# Side-chain swaps in a minibinder against a transposase zinc-finger protein

An arginine in a loop of the target, distant in sequence from the rest of the site, placed a positive charge beside an exposed β-strand. The target was a transposase IS204/IS1001/IS1096/IS1165 zinc-finger domain-containing protein from Bacillales.

Target sequence: MNLSGIEELFTFDENVKVIHTLMESEKLFAVLKICSTHAQCPKCKRLSSSRHSRYARSVDDLPVSGHSVHLTILLQKWYCVNPECKTKIFTERLNWLSASSRKTDRLEKLIRKIGYSNNCLTAEKVCREMHIPISHDAILYRIKKEEPVQSKECPSRRTRGKDLEKNSTCPSPSERR

Starting minibinder, 75 residues: QRRRRLSFEVREKGDELEATVRLGPRQIARMRKRADGGVDMDMDFDPDDEVIKVLAKHMFPFRNGRFEVEVFVNN

Predicted structure:
Amino acid sequence: MNLSGIEELFTFDENVKVIHTLMESEKLFAVLKICSTHAQCPKCKRLSSSRHSRYARSVDDLPVSGHSVHLTILLQKWYCVNPECKTKIFTERLNWLSASSRKTDRLEKLIRKIGYSNNCLTAEKVCREMHIPISHDAILYRIKKEEPVQSKECPSRRTRGKDLEKNSTCPSPSERR
Amino acid sequence: QRRRRLSFEVREKGDELEATVRLGPRQIARMRKRADGGVDMDMDFDPDDEVIKVLAKHMFPFRNGRFEVEVFVNN
């Protein structure tokens, strides 16, 4: 089996280097190192070449041939070089992964298509068969956020008072443009 | 290439788990399993890729307790 070919699945941009892949039962793990030499401060928009440190986060991606895909993305933290900016240290942003997301933009796009094209029960079954690692409540949340104001994230658990999701409005990427 | 040991010490911190990761006596990373089930890791420097591979492997089965694993480090 040619494992080097599988790395091309994760060429999200010119700065991504796949440094490790591991295939296990029904799971594909990949470690992506972001090798940018500059990054734009998200607040003041100034470019920085002054690197602070390395930061890794776990992210899910599109399934591959019966395997769920689990990424470790090694991002860089940068100093903001603008003395008038209140941001001191920032994590670089990627155009294929939203800043706080645990799923790549392309996986989010697929989940939304499944969720909007099916009732919730069918959407859950399709995701499970495709090895998309998403809970029933997370699918429901995505389907129901047509309105800007939601009181809770999960029907049974949200009624208990964990409520920061009730004021969370996450516009779909297609709506935002 | 040298054989070194990484030690992981995992403890509860609120609703989350936090692991301190040491290479020998030196703390090199801190991992957190967040309430959403995701894992984040802060590192003070850019570790050797072989160390990164081992760290990444332990982000997904993020287990409680204290344990050590071997890693091969370039010299």
């Amino acid at each position: 089996m040619n494992l080097s070919g599988i790395e091309e699945l994760f060429t999200f941009d010119e700065n991504v280097k796949v440094i490790h892949t591991l295939m296990e039962s029904e799971k594909l793990f990949a470690v992506l190192k972001i090798c940018s030499t500059h990054a734009q401060c998200p607040k003041c928009k100034r470019l920085s070449s002054s690197r602070h440190s390395r930061y890794a986060r776990s992210v899910d991606d599109l399934p591959v041939s019966g395997h769920s895909v689990h990424l470790t993305i090694l991002l860089q933290k940068w100093y903001c070089v603008n003395p008038e900016c209140k941001t001191k240290i920032f994590t670089e942003r990627l155009n294929w992964l939203s800043a706080s997301s645990r799923k790549t933009d392309r996986l989010e796009k697929l989940i939304r298509k499944i969720g909007y094209s099916n009732n919730c029960l069918t959407a859950e079954k399709v995701c499970r068969e495709m090895h998309i690692p998403i809970s029933h409540d997370a699918i429901l949340y995505r389907i129901k956020k047509e309105e800007p104001v939601q009181s809770k994230e999960c029907p049974s658990r949200r009624t208990r008072g964990k409520d920061l999701e009730k004021n969370s409005t996450c516009p779909s990427p297609s709506e935002r443009r | 290439q040298r054989r070194r040991r990484l030690s992981f010490e995992v403890r509860e911190k609120g609703d989350e788990l936090e692991a301190t990761v040491r290479l020998g006596p030196r703390q090199i990373a801190r991992m957190r399993k967040r309430a959403d089930g995701g894992v984040d890791m802060d590192m003070d420097f850019d570790p050797d890729d072989e160390v990164i591979k081992v760290l990444a492997k332990h982000m997904f089965p993020f287990r409680n307790g204290r344990f050590e694993v071997e890693v091969f480090v370039n010299n």

All structures and binding effects described here were predicted by computation, and none was measured.

Initially, the binder's fourth strand paired with target Arg54, Ala56 and Ser58, while its first helix lay across target Ile19, Val31, Thr72 and Leu74. Binder Asp36 and Asp40 formed salt bridges with the loop arginine, target Arg102.

Each mutant was compared with its parent, the best design up to that point. Residues below belong to the binder unless marked as the target's.

## M41N and K53R

The mutant carrying M41N and K53R ranked far lower than the parent. Met41, on the fourth strand, had shared a backbone hydrogen bond with target Ala56 and rested against it, while Lys53 in the helix had touched target His20. The mutant could not be placed reliably, so its contacts were unknown. Polar asparagine may have replaced methionine's packing poorly.

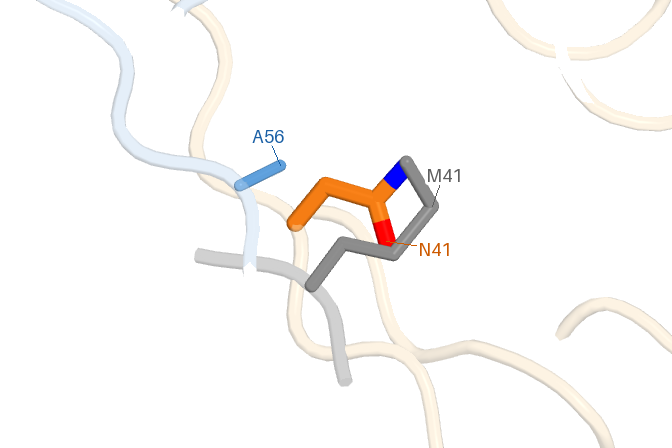
M41N beside target Ala56, with the old side chain in gray, the new one in orange and the target in blue. Dashes in these pictures mark polar contacts in a single prediction; a bond that most other predictions lack is treated as absent in the text.

## M43Y and I52D

Predicted affinity fell steeply with M43Y and I52D. On the fourth strand, Tyr43 kept methionine's contacts with target Arg54 but not with target Tyr55. In the helix, Ile52 had covered target Ile19 and Leu74, whereas Asp52 formed a salt bridge with target Lys33. The binder shifted, losing bonds to target Ser58 and Arg102. The new charge pair apparently could not repay these losses.

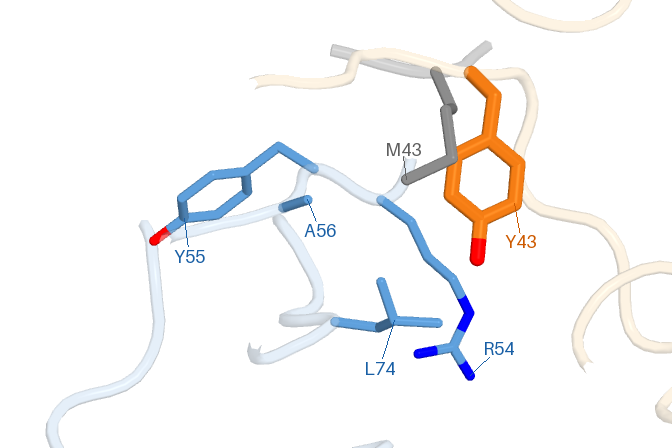
M43Y with target Arg54, Tyr55, Ala56 and Leu74.

## D36S and M59H

Together, D36S and M59H were expected to give a much weaker binder. Serine at loop position 36 gave up the salt bridge to target Arg102. Met59 in the helix had nestled against target Ala56, Arg57, Ser58 and Thr72, but histidine only grazed the last two. A rigid, polar ring probably followed that surface less well, although the lost charge may also have mattered.

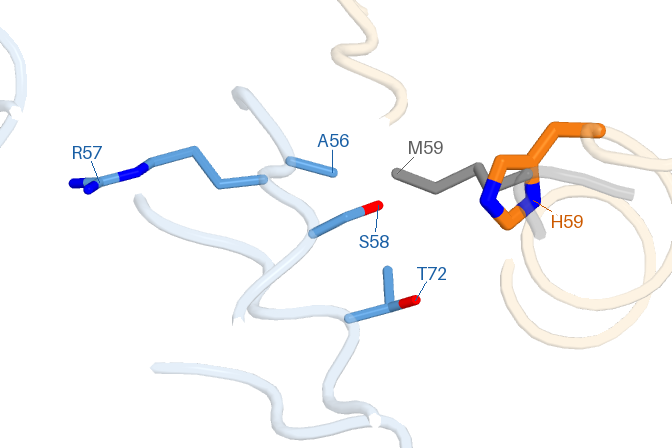
M59H with target Ala56, Arg57, Ser58 and Thr72.

## D40N and D44S

The swaps D40N and D44S sent the design far down the ranking. On the fourth strand, Asn40 retained aspartate's hydrogen bond and packing with target Tyr55, but the neutral amide made no salt bridge to target Arg102. Loop position 44 had no lasting contact before or after, which made the charge at 40 the likelier cause.

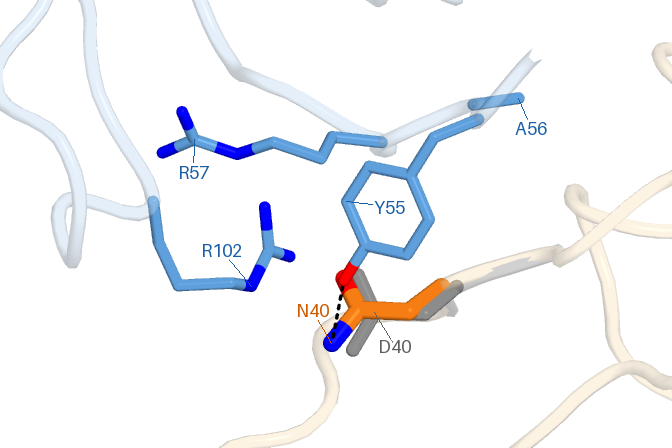
D40N with target Tyr55, Ala56, Arg57 and Arg102.

## V39A and D40E

With V39A and D40E, predicted affinity fell. Ala39 preserved the strand pairing with target Ser58 but lost a backbone hydrogen bond to target Arg102. Glu40 still engaged target Tyr55, yet its salt bridge was gone too. Glutamate has aspartate's charge on a longer chain, so the placement of that charge may have mattered.

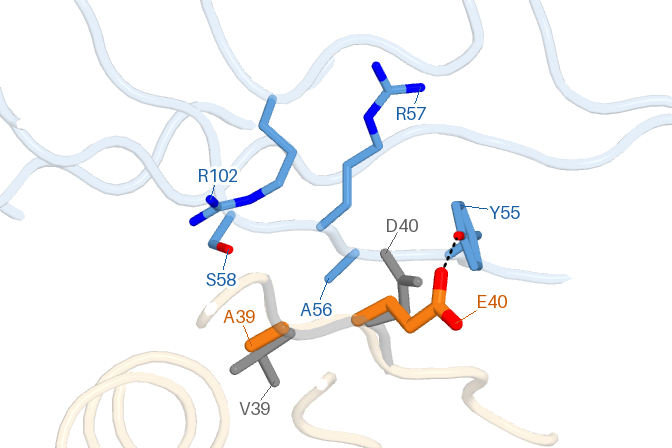
D40E and V39A near target Tyr55, Ser58 and Arg102.

## D40W and D46Q

The D40W and D46Q mutant ranked below the parent. Trp40 lay against target Tyr55 and Arg57, but the salt bridges to target Arg102 from positions 36 and 40 disappeared. In a loop, Gln46 merely brushed target Arg54, with which Asp46 had formed a salt bridge. Aromatic packing seemed insufficient compensation on so basic a surface.

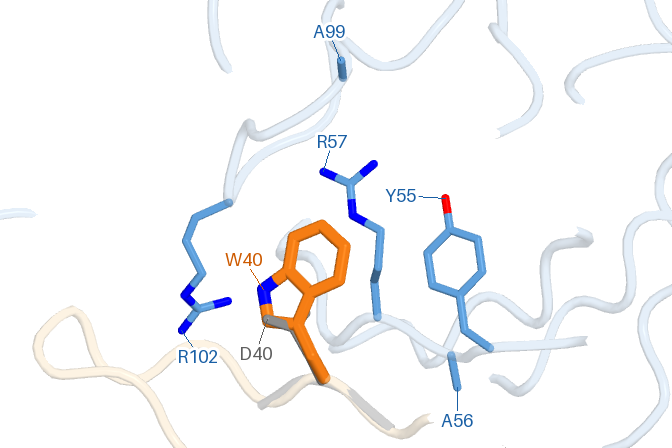
D40W near target Tyr55, Arg57 and Arg102.

## K53F and F60Y

A weaker binder was expected from K53F with F60Y. Phe53 touched target His20, as lysine had. In the loop after the helix, Phe60 had rested on target Phe29, Ser58 and His70, whereas Tyr60 found no stable contact here. Met59 also lost touch with target Arg57. Reduced packing was a plausible cause, but this mutant alone could not assign it to either swap.

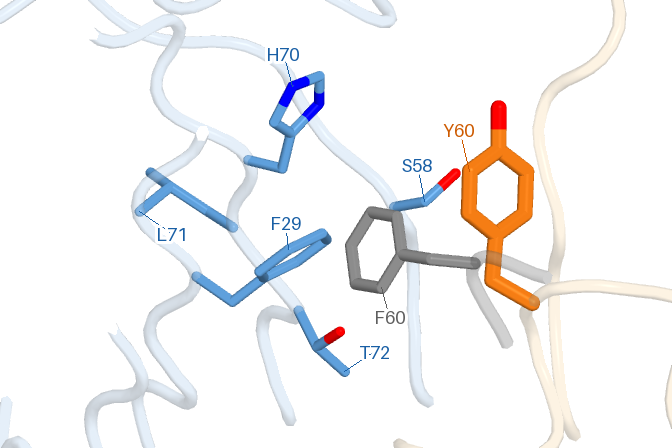
F60Y near target Phe29, Ser58 and His70.

## D40T and M41E

Combining D40T and M41E lowered predicted affinity sharply. No dependable binding mode emerged. Threonine removed the charge that had paired with target Arg102, and glutamate put a charge where methionine had packed against target Ala56. Moving the acid along by one residue probably failed because neighboring side chains on a strand point to opposite faces.

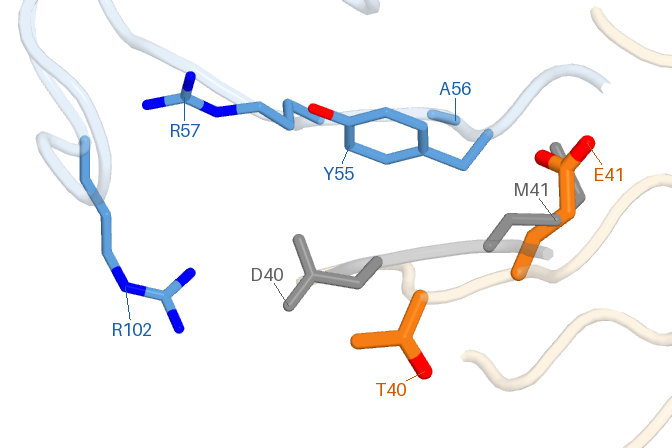
D40T and M41E with target Tyr55, Ala56, Arg57 and Arg102.

## M41L and M59L

The double leucine mutant, M41L with M59L, ranked far lower. Both methionines had contacted target Ala56, and without them the binder's position was uncertain. Since leucine is also hydrophobic, methionine's length and unbranched shape may have been needed at one or both positions.

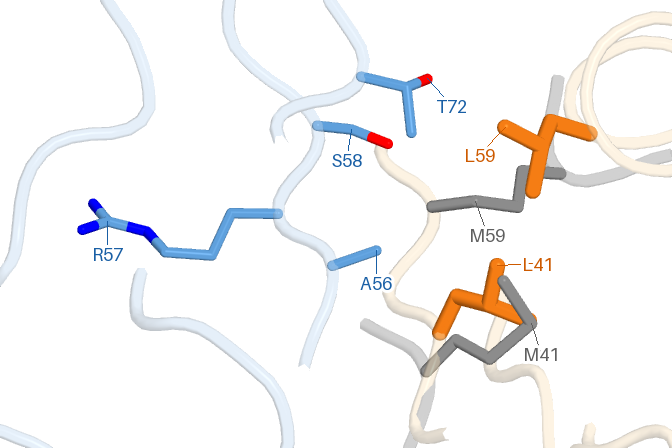
M41L and M59L with target Ala56, Arg57, Ser58 and Thr72.

## P25G and F60Y

Predicted affinity rose with P25G and F60Y, and this mutant became the parent. Tyr60 kept phenylalanine's packing against target Phe29, Ser58 and His70 and added a hydrogen bond to the backbone of target Leu71, although Met59 again lost target Arg57. Loop position 25 made no persistent contact as proline or glycine.

The added bond may have helped. However, F60Y had also appeared in a lower-ranked mutant with K53F, so the accompanying swap evidently mattered, for reasons the contacts did not reveal.

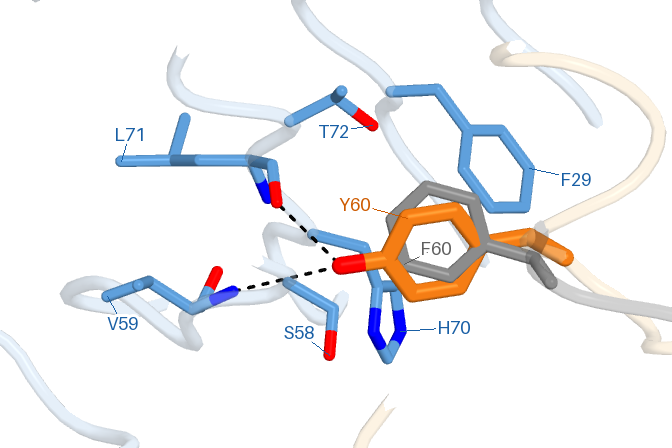
F60Y near target Phe29, Ser58, His70 and Leu71.

## D42E and I52L

Adding D42E and I52L gave what was expected to be a stronger binder, and both swaps were carried forward. On the fourth strand, Asp42 had touched target Tyr55 and formed a salt bridge with target Lys77, while Glu42 only skimmed target Arg54. Leu52 kept isoleucine's contact with target Leu74 and exchanged target Ile19 for target Lys33 and Arg54.

The binder shifted, so that Arg34 met target Ser58 and Arg102, while Val39 lost its bonds to the former and Asp36 its salt bridge to the latter. The gain may have come from this rearrangement as a whole.

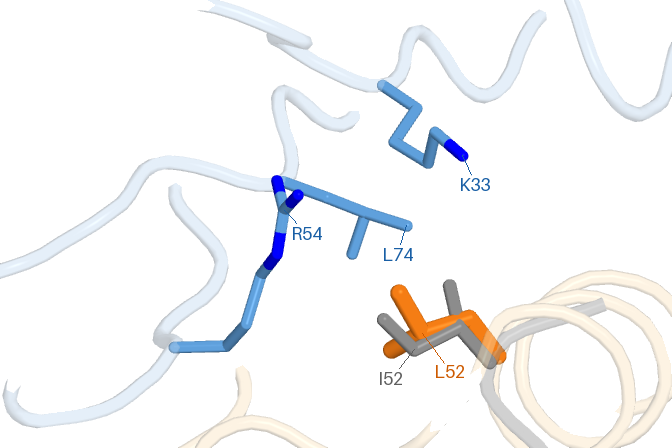
I52L with target Lys33, Arg54 and Leu74, the old binder superimposed on the new pose.

## F45H and D46N

Against this new parent, F45H with D46N ranked far lower. In the loop, Phe45 had extended the backbone pairing with target Arg54, which His45 scarcely reached. Asp46 had formed salt bridges with target Arg51 and Arg54, whereas Asn46 only packed against and hydrogen-bonded to the latter. The binder moved and regained some starting contacts, suggesting that this loop had helped hold the parent's arrangement.

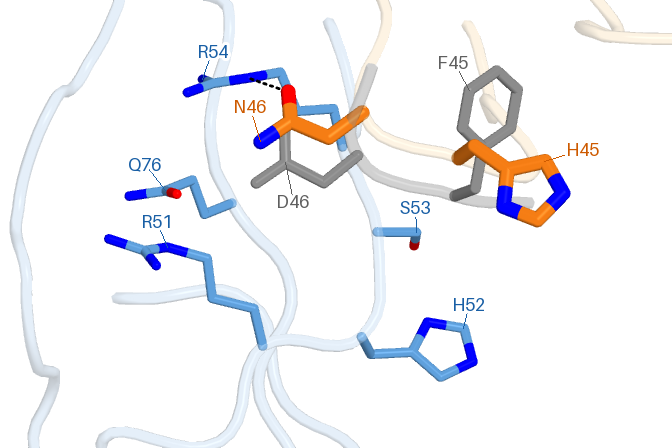
D46N and F45H near target Arg51, Ser53 and Arg54.

## D44N and K57H

A large fall in predicted affinity followed D44N and K57H. Asn44 lost aspartate's faint contacts with target His52 and Ser53. In the helix, Lys57 had leaned on target His20, but His57 only grazed target Leu22. The binder again shifted, and Arg34 lost its hydrogen bond to target Ser58. The modest local changes did not fully explain so large a fall.

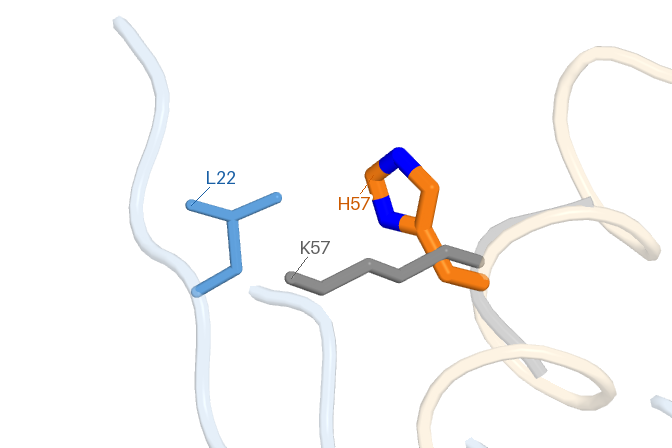
K57H beside target Leu22, the old binder superimposed on the new pose.

## D40L and A56I

The mutant with D40L and A56I was expected to bind far more weakly and yielded no trustworthy complex. Leucine's side chain could not reproduce Asp40's hydrogen bonds to target Ser58 or its salt bridge to target Arg102. Binder Ala56 had fitted against target Ile19 and Val31, where isoleucine may have crowded the helix.

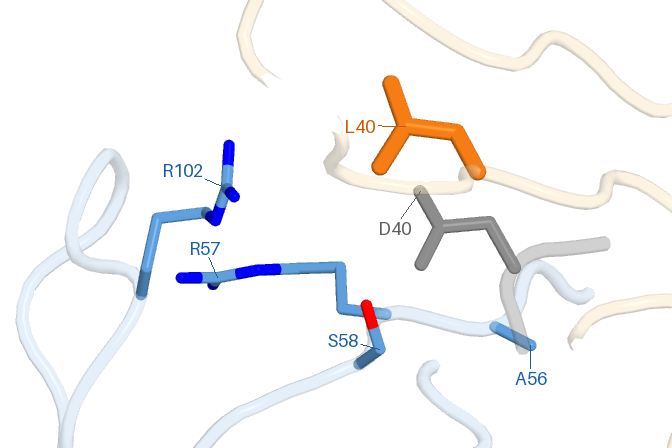
D40L with target Ala56, Arg57, Ser58 and Arg102.

## M43S and A56Y

Pairing M43S with A56Y produced a mutant that ranked far lower. Its placement on the target was unresolved. Serine offered little to replace methionine's packing against target Arg54, and tyrosine, like isoleucine, may have been too bulky for binder position 56.

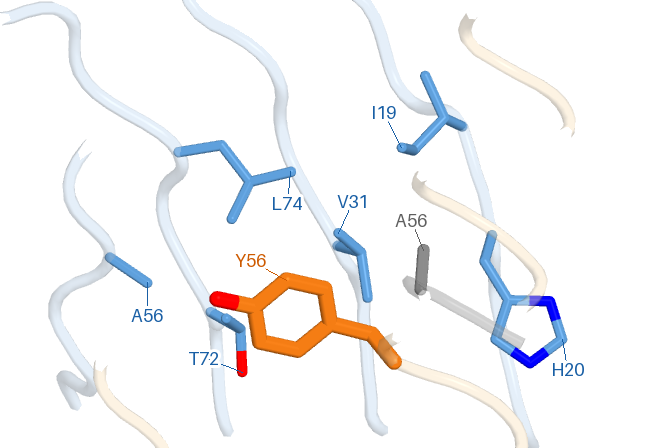
Binder swap A56Y near target Ile19, Val31, Thr72 and Leu74.

## The resulting design and what the predictions favored

The best design carried P25G, D42E, I52L and F60Y. It ranked far higher than the starting design, and its interface was predicted with confidence.

Final sequence: QRRRRLSFEVREKGDELEATVRLGGRQIARMRKRADGGVDMEMDFDPDDEVLKVLAKHMYPFRNGRFEVEVFVNN

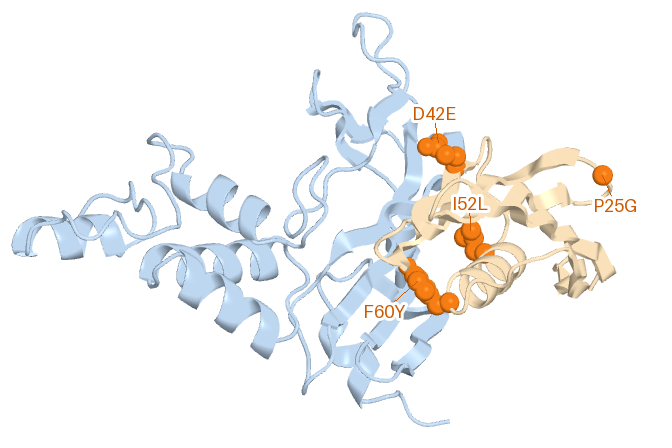
The whole final complex, with the target in pale blue, the binder in pale orange and the side chains that differ from the start as orange spheres.

Because every mutant carried two swaps, preferences at single positions remained inferences. The predictions favored a binder strand paired with target Arg54 and Ala56, with methionines at 41 and 43 for packing. They also favored aspartates at 40 and 46, the first facing target Arg102 and the second target Arg51 and Arg54.

Along the helix, the preferred residues were a hydrophobic leucine at 52, a small alanine at 56, lysine at 57 and a flexible methionine at 59. Just beyond, Tyr60 ended up covering target Leu22, Phe29 and Val31 and hydrogen-bonding to target Thr72. The changes to avoid, by these predictions, were neutralizing the acids at 40 and 46, lengthening Asp40, replacing the interface methionines, putting an acid at 52 and adding bulk at 56.